User: A tryptophan on a strand near the target's C-terminus stands out in a site rich in acidic residues. The target is an MmpS family transport accessory protein from Micromonospora, possibly just one domain of it, and the binder is a nanobody.

Target: MTVVYEVTGSGEADIAYFDAESDLIHVDSAKLPWRTTIRTNGASRVRLEADWVDMEYDGLLECTVTISGTGTPVVLKERSYGSIWCAPE

Starting nanobody: QVQLQESGGGLVQPGGSLRLSCAASGSITHIFRMGWYRQTPGNQRELVATINFNGRTYYADSLKGRFTISRENAENTVYLQMNSLKPEDTAIYYCKYRIKLRSGIIPDYWGQGTQVTVSS

The two are predicted to dock like this:
Amino acid sequence: MTVVYEVTGSGEADIAYFDAESDLIHVDSAKLPWRTTIRTNGASRVRLEADWVDMEYDGLLECTVTISGTGTPVVLKERSYGSIWCAPE
Amino acid sequence: QVQLQESGGGLVQPGGSLRLSCAASGSITHIFRMGWYRQTPGNQRELVATINFNGRTYYADSLKGRFTISRENAENTVYLQMNSLKPEDTAIYYCKYRIKLRSGIIPDYWGQGTQVTVSS
């Protein structure tokens, strides 16, 4: 199973996501667009979150989580100002 | 329903220290940001300090390193350590949280404010 995490915007964001071992990985001041790919056996947690680096100004963020490996890929996508969260239910 | 409870304000002499705290309770899925703002009569609220989910901190330039923001994640609590207090630090201090709710929205919540007075 493959999970692709993506965050887009016109600036920098602090990002957190779960890796293949369900450890929460933090990325400080990621330049956007940002992307990473996780290969997992399907038991790992899936969550992507981001926060605009400038805490006085909320830029537009988009997150995308693409889960593939069996059948049709599942795509989760959100847009929000300042802070954003993409996770399956 | 999220509720914020501030504490630690009061009267202190110039050069003194205070520690403010703000605890969040209620239906909280995730906290993105915690912060402190202050307000004097006739002026807008101004940023004092913030900390986000990655631990990134920001401070207003006017503080000159006298204040430190920190958090206790297990208790959903943010602190403001204020050292070397000056009369110009006299204000109502408000905490603010940005919180993800179960409904999916990410609103900001404000505390009720706590008075800090620096006077001899």
């Amino acid at each position: 199973m493959t999970v692709v995490y993506e965050v887009t915007g016109s600036g920098e964001a602090d990002i957190a996501y779960f890796d293949a071992e369900s450890d929460l990985i933090h990325v400080d001041s990621a330049k956007l667009p940002w992307r990473t790919t996780i290969r997992t056996n399907g038991a790992s947690r899936v969550r992507l979150e981001a926060d605009w680096v400038d805490m006085e100004y909320d830029g537009l963020l988009e997150c995308t989580v693409t889960i593939s490996g069996t059948g049709t890929p599942v795509v989760l996508k959100e847009r929000s100002y300042g802070s954003i969260w993409c996770a399956p239910e | 329903q999220v509720q914020l409870q501030e504490s630690g304000g009061g009267l202190v002499q110039p050069g003194g220290s205070l520690r403010l705290s703000c605890a969040a309770s209620g239906s909280i899925t995730h906290i993105f940001r915690m912060g402190w703002y202050r307000q004097t009569p006739g002026n807008q609220r101004e940023l004092v300090a913030t900390i986000n989910f990655n631990g990134r901190t920001y401070y207003a330039d006017s503080l000159k390193g006298r204040f430190t923001i920190s958090r206790e994640n297990a208790e959903n609590t943010v602190y403001l350590q204020m050292n070397s207090l000056k009369p110009e630090d006299t204000a109502i201090y408000y905490c603010k949280y940005r919180i993800k709710l179960r409904s999916g929205i990410i609103p900001d919540y404000w505390g009720q404010g706590t008075q800090v007075t620096v006077s001899s």

How are replacements in the nanobody judged?

Advisor: Every structure here is computed, and every outcome comes from comparing predicted interfaces, so nothing is measured. Each variant is made from the running best and compared with it. Numbering is sequential along each chain, without an antibody scheme, which makes the target's tryptophan W85.

User: In CDR2, N54 lies against target D14 and H26 and hydrogen-bonds to H26, D28 and the V27 backbone. What does N54D do?

Advisor: Predicted binding is reduced. Aspartate keeps the H26 hydrogen bond but loses the others, and binder F53 leaves target A16. The likely problem is a negative charge beside target D14 and D28.

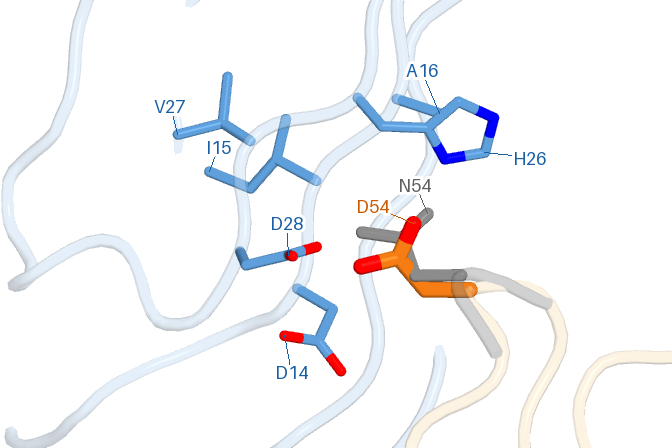
N54D near target D14, H26 and D28, with the old side chain gray, the new one orange and target residues blue. In every panel, a dashed line is a polar contact in that particular model; the text goes by what most predictions agree on, which may be fewer bonds.

User: R33 in CDR1 forms salt bridges with target D51 and D58, touches M55 and hydrogen-bonds to the G82 backbone. What about R33Y?

Advisor: Computed binding goes down sharply, and the model cannot place the nanobody reliably. Tyrosine has no charge to pair with those aspartates, which probably removes an anchor.

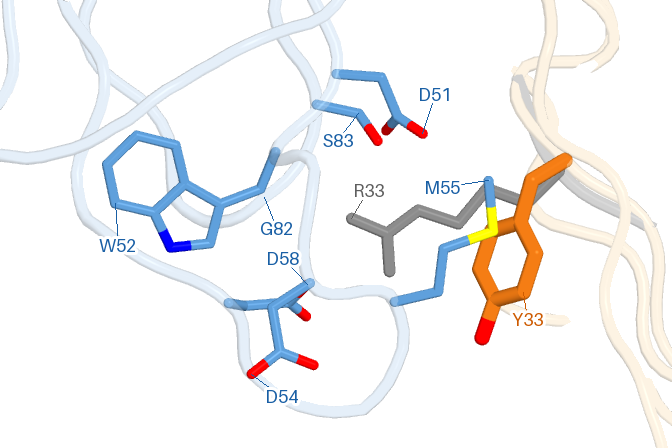
R33Y laid onto the earlier design's pose, near target D51, M55 and D58.

User: R56 in CDR2 pairs with target D14 and rests against V53. How does R56M fare?

Advisor: It is computed to be unfavorable. Methionine touches target D14 and D28 without a salt bridge, and binder N54 loses its hydrogen bond to V27. This acidic spot seems to prefer a positive partner.

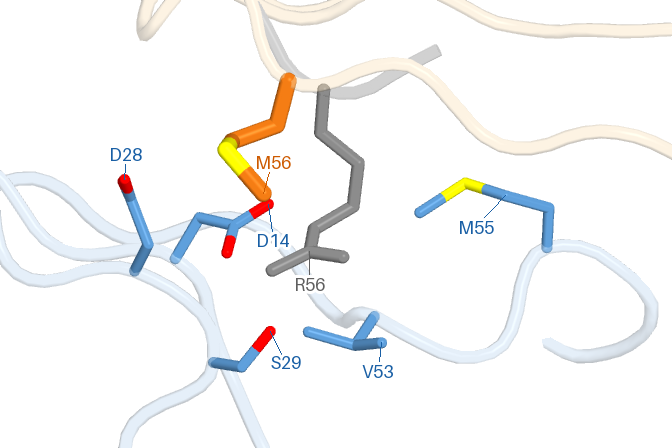
R56M beside target D14, D28 and V53.

User: R98 in CDR3 makes a salt bridge with target D58. What happens with R98K?

Advisor: The variant is less likely to bind, by the model. Lysine keeps the bridge, but binder D108 now sits near target D58, and binder N52 loses a hydrogen bond to target D51. Arginine's broader charged group may suit this position better.

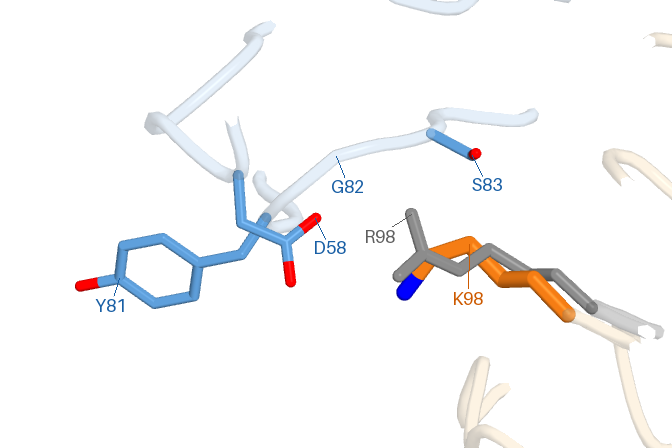
R98K with target D58, G82 and S83.

User: N54 still has its hydrogen bonds to target H26, V27 and D28. What does N54I give?

Advisor: Predicted binding is improved, and this becomes the running best. Isoleucine forms none of those bonds but fits against target D14, H26 and D28, while binder T29 reaches W85. Nonpolar packing apparently outweighs hydrogen bonds that water could also supply.

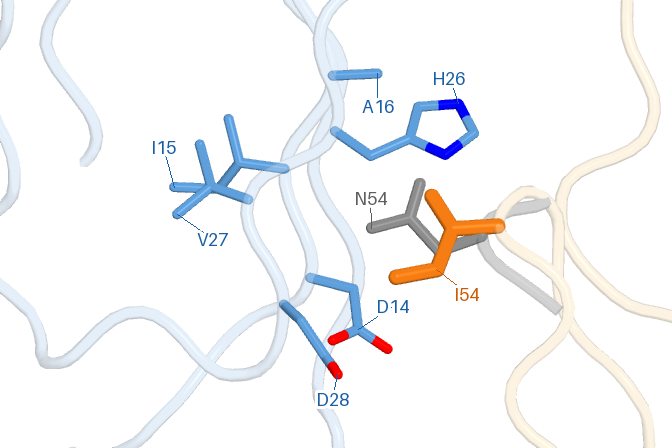
N54I against target D14, H26 and D28.

User: F32 in CDR1 contacts target E49, S83, I84 and W85. What is the effect of F32K?

Advisor: It is predicted to be strongly deleterious, and no dependable binding arrangement emerges. Despite target E49 nearby, a flexible, charged chain probably cannot replace a flat ring against I84 and W85.

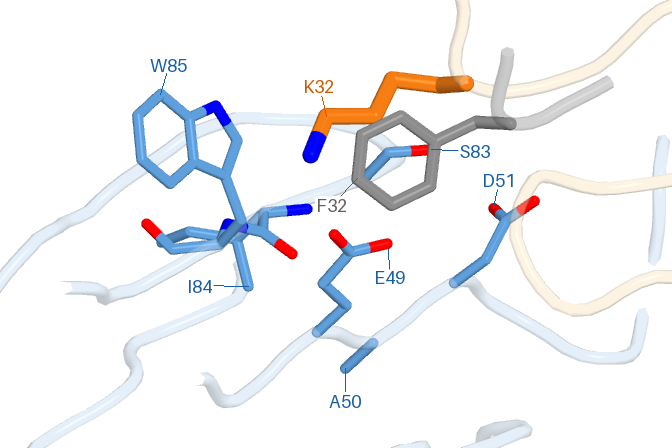
F32K near target E49, S83, I84 and W85.

User: T29 in CDR1 touches target W85, and Y58 in CDR2 only grazes M55. How does T29F/Y58K do?

Advisor: Computed binding goes up, and both replacements enter the running best. F29 lies against target W85, while K58 just brushes target D54. A larger aromatic surface could help, as could a positive charge near acids, but neither replacement is tested alone.

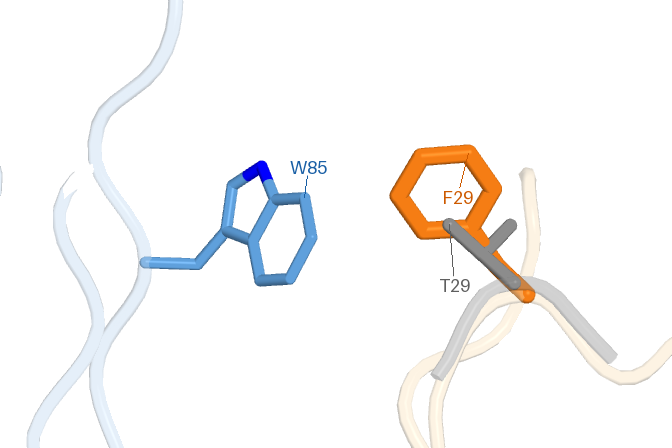
T29F, one of the paired replacements, beside target W85.

User: R98 still pairs with target D58. What does R98K do in this background?

Advisor: Predicted binding is reduced here too. Lysine holds the salt bridge and adds contact with target G82 and S83, so the contacts do not explain the drop. Charge alone seems insufficient.

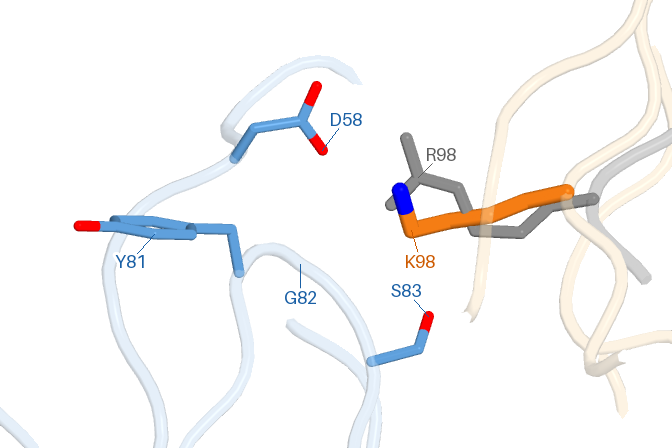
R98K near target D58, Y81, G82 and S83.

User: I54 sits against target D14, H26 and D28. What about the reversal, I54N?

Advisor: That is computed to be unfavorable. Asparagine hydrogen-bonds to target H26, D28 and the I15 backbone, while binder F32 loses touch with E49. The comparison again suggests that nonpolar bulk is worth more here than polar contacts.

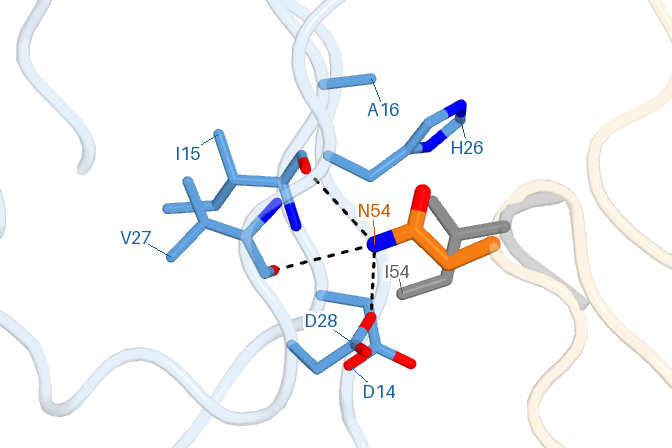
I54N among target D14, I15, H26 and D28.

User: R56 retains its salt bridge to target D14 and its contact with V53. How does R56W compare?

Advisor: The model makes this variant far less likely to bind. Tryptophan rests on target D14 and D28 without the bridge. Binder R33 also loses its pairing with target D58, and N52 and F53 lose packing. Added bulk may compound the missing charge by disturbing neighbors.

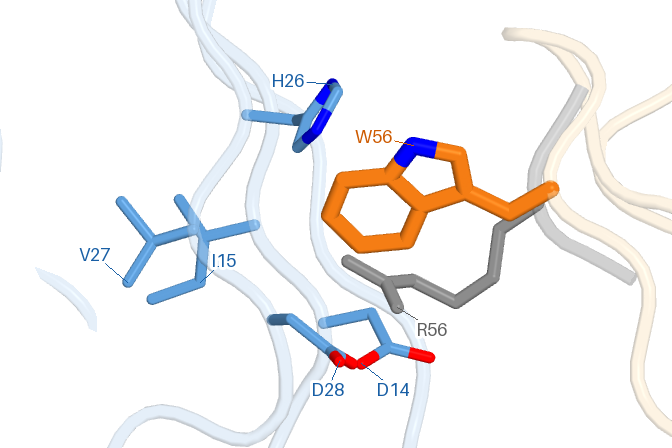
R56W with the old binder laid onto the new pose, near target D14, H26 and D28.

User: R33 now bridges target D51 and D58, lies against M55 and hydrogen-bonds to the backbone of M55 and Y57. What comes of R33M?

Advisor: Predicted binding is greatly reduced. Methionine keeps only a glancing contact with target M55. It offers a long chain without charge or hydrogen-bond donors, suggesting that arginine's tip is what matters.

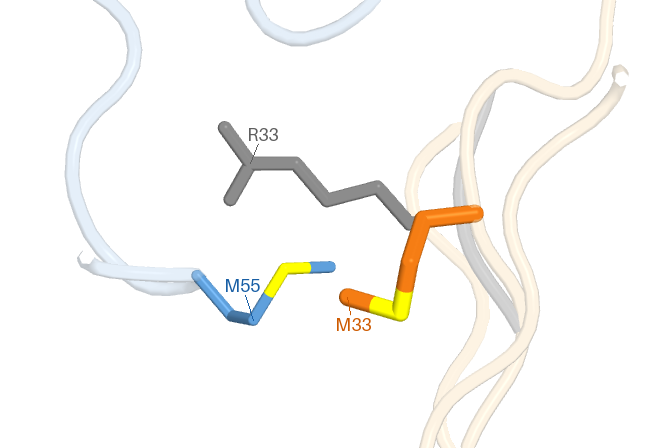
R33M with the old binder laid onto the new pose, beside target M55.

User: T50 in CDR2 also contacts target M55. What does T50G do?

Advisor: It is predicted to be beneficial and joins the running best. Glycine hardly touches target M55, binder framework residue L47 gains contact with E56, and binder F32 loses E49. Removing the side chain may let this target loop settle closer.

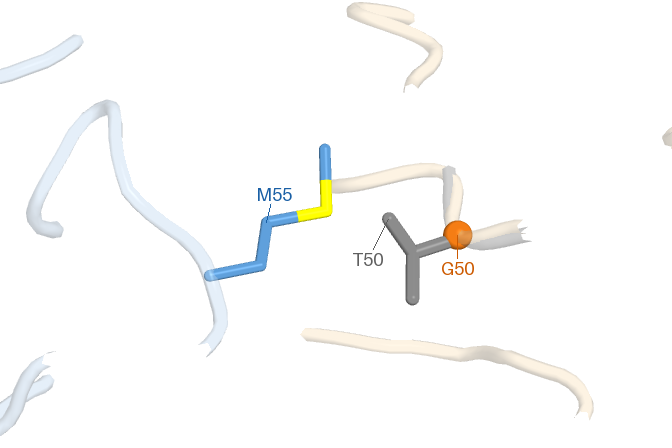
T50G next to target M55.

User: F53 in CDR2 covers target D14, I15, A16, E49, A50 and D51. What about F53E?

Advisor: Computed binding goes down steeply, leaving the nanobody's position uncertain. Glutamate probably fails both by giving up the ring's packing and by bringing negative charge among the target's acids.

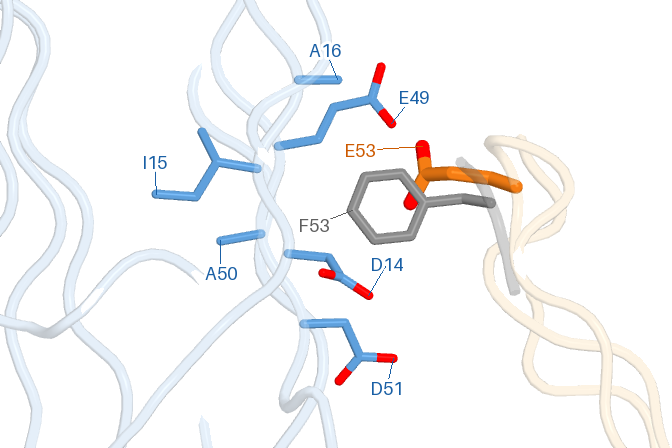
F53E laid onto the earlier design's pose, near target D14, A16, E49 and D51.

User: F32 currently rests on target S83, I84 and W85. How does F32L fare?

Advisor: This replacement is computed to be unfavorable. Leucine touches target E49 and S83 but misses I84 and W85, although binder I106 picks up I84. Being hydrophobic seems insufficient without phenylalanine's reach and flat face.

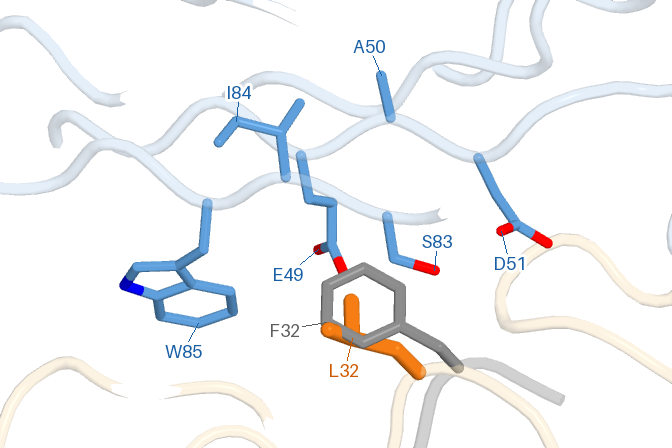
F32L near target E49, S83, I84 and W85.

User: With I54 against target D14, H26 and D28, what does I54L change?

Advisor: Predicted binding is essentially unchanged, so the running best keeps isoleucine. Leucine touches target D14 and H26 but misses D28. Elsewhere, binder K58 gains a salt bridge to E56, F32 trades I84 for E49, and F53 loses A16. Either branched side chain appears to serve.

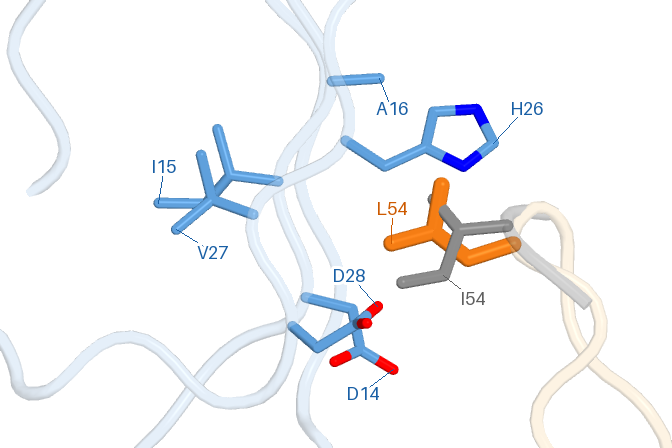
I54L beside target D14, H26 and D28.

User: R33 keeps its bridges to target D51 and D58 and its backbone hydrogen bonds. What does R33Y do in the present running best?

Advisor: It is predicted to be deleterious, though this time the model does place the nanobody. Tyrosine lies against target M55, and binder F32 and K58 gain packing. That apparently cannot make up for the lost salt bridges and hydrogen bonds.

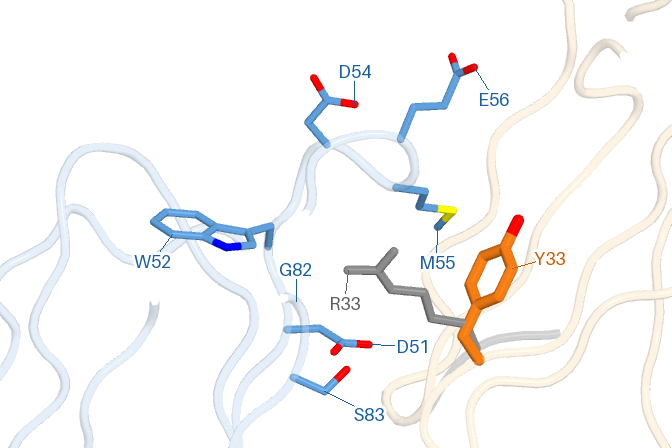
R33Y near target D51, M55 and G82.

User: K100 in CDR3 lies against target W85. What is the outcome of K100M?

Advisor: It is predicted to be neutral, and lysine stays. Methionine also rests on target W85, while binder F32 regains E49. The contact probably relies on the chain's nonpolar length more than its charge.

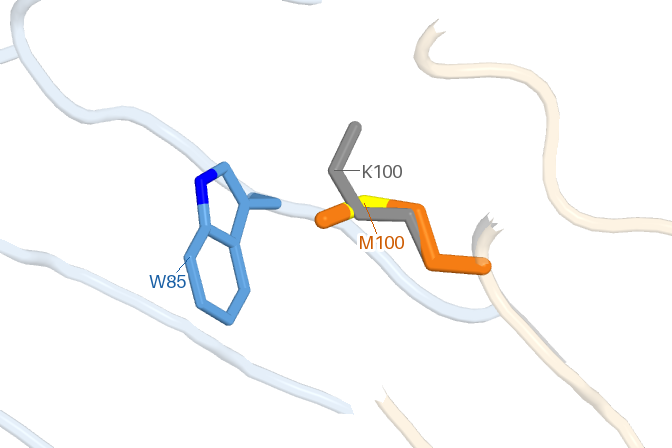
K100M against target W85.

User: F53 still spans target D14 to A16 and E49 to D51. How about F53Y?

Advisor: Predicted binding is sharply reduced. The ring shifts toward target S83, I84 and W85, and the residue hydrogen-bonds to R47, E49 and, through its backbone, D51. Binder H30 loses its hydrogen bond to E49, and I54 loses D28. The added hydroxyl may not fit where phenylalanine sits.

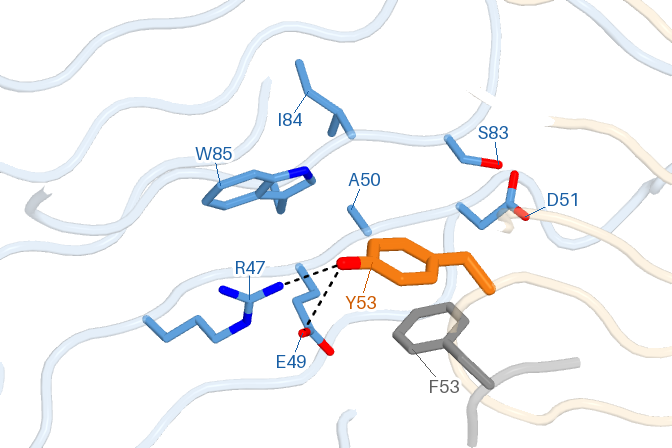
F53Y with target R47, E49, D51 and W85.

User: Which design comes out best overall, and what does this target want?

Advisor: The best carries T29F/T50G/N54I/Y58K. Its predicted binding is greatly improved over the start, and its interface is modelled with confidence.

Best design: QVQLQESGGGLVQPGGSLRLSCAASGSIFHIFRMGWYRQTPGNQRELVAGINFIGRTKYADSLKGRFTISRENAENTVYLQMNSLKPEDTAIYYCKYRIKLRSGIIPDYWGQGTQVTVSS

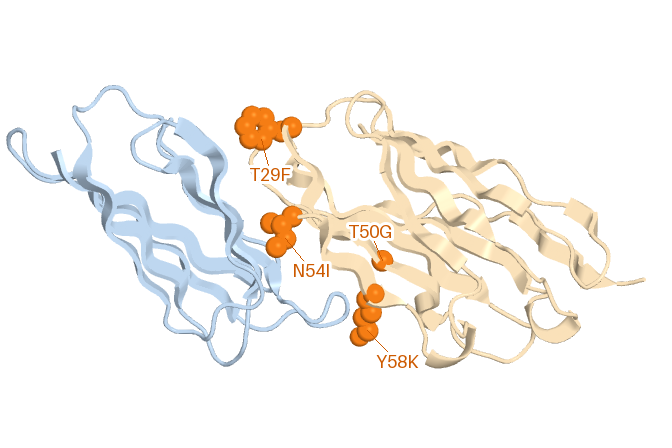
The final complex, with the target pale blue, the binder pale orange and side chains that differ from the start as orange spheres.

The predictions favor arginines facing the target's aspartates: R33 at D51 and D58, R56 at D14, and R98 at D58. They also favor phenylalanines on its strands, with F53 over A16 and A50, and F32 against I84 and W85.

Around that core, binder position 54 suits isoleucine or leucine, glycine at 50 may leave room for target M55, and position 100 accepts lysine or methionine against W85. F29 on W85 and K58, which now forms a salt bridge with target D54, are supported only as a pair.

The predictions argue against acidic side chains at binder positions 53 and 54, and against uncharged replacements for R33 or R56. Even the conservative R98K, F32L and F53Y reduce computed binding, so side-chain shape appears to matter alongside charge and hydrophobicity.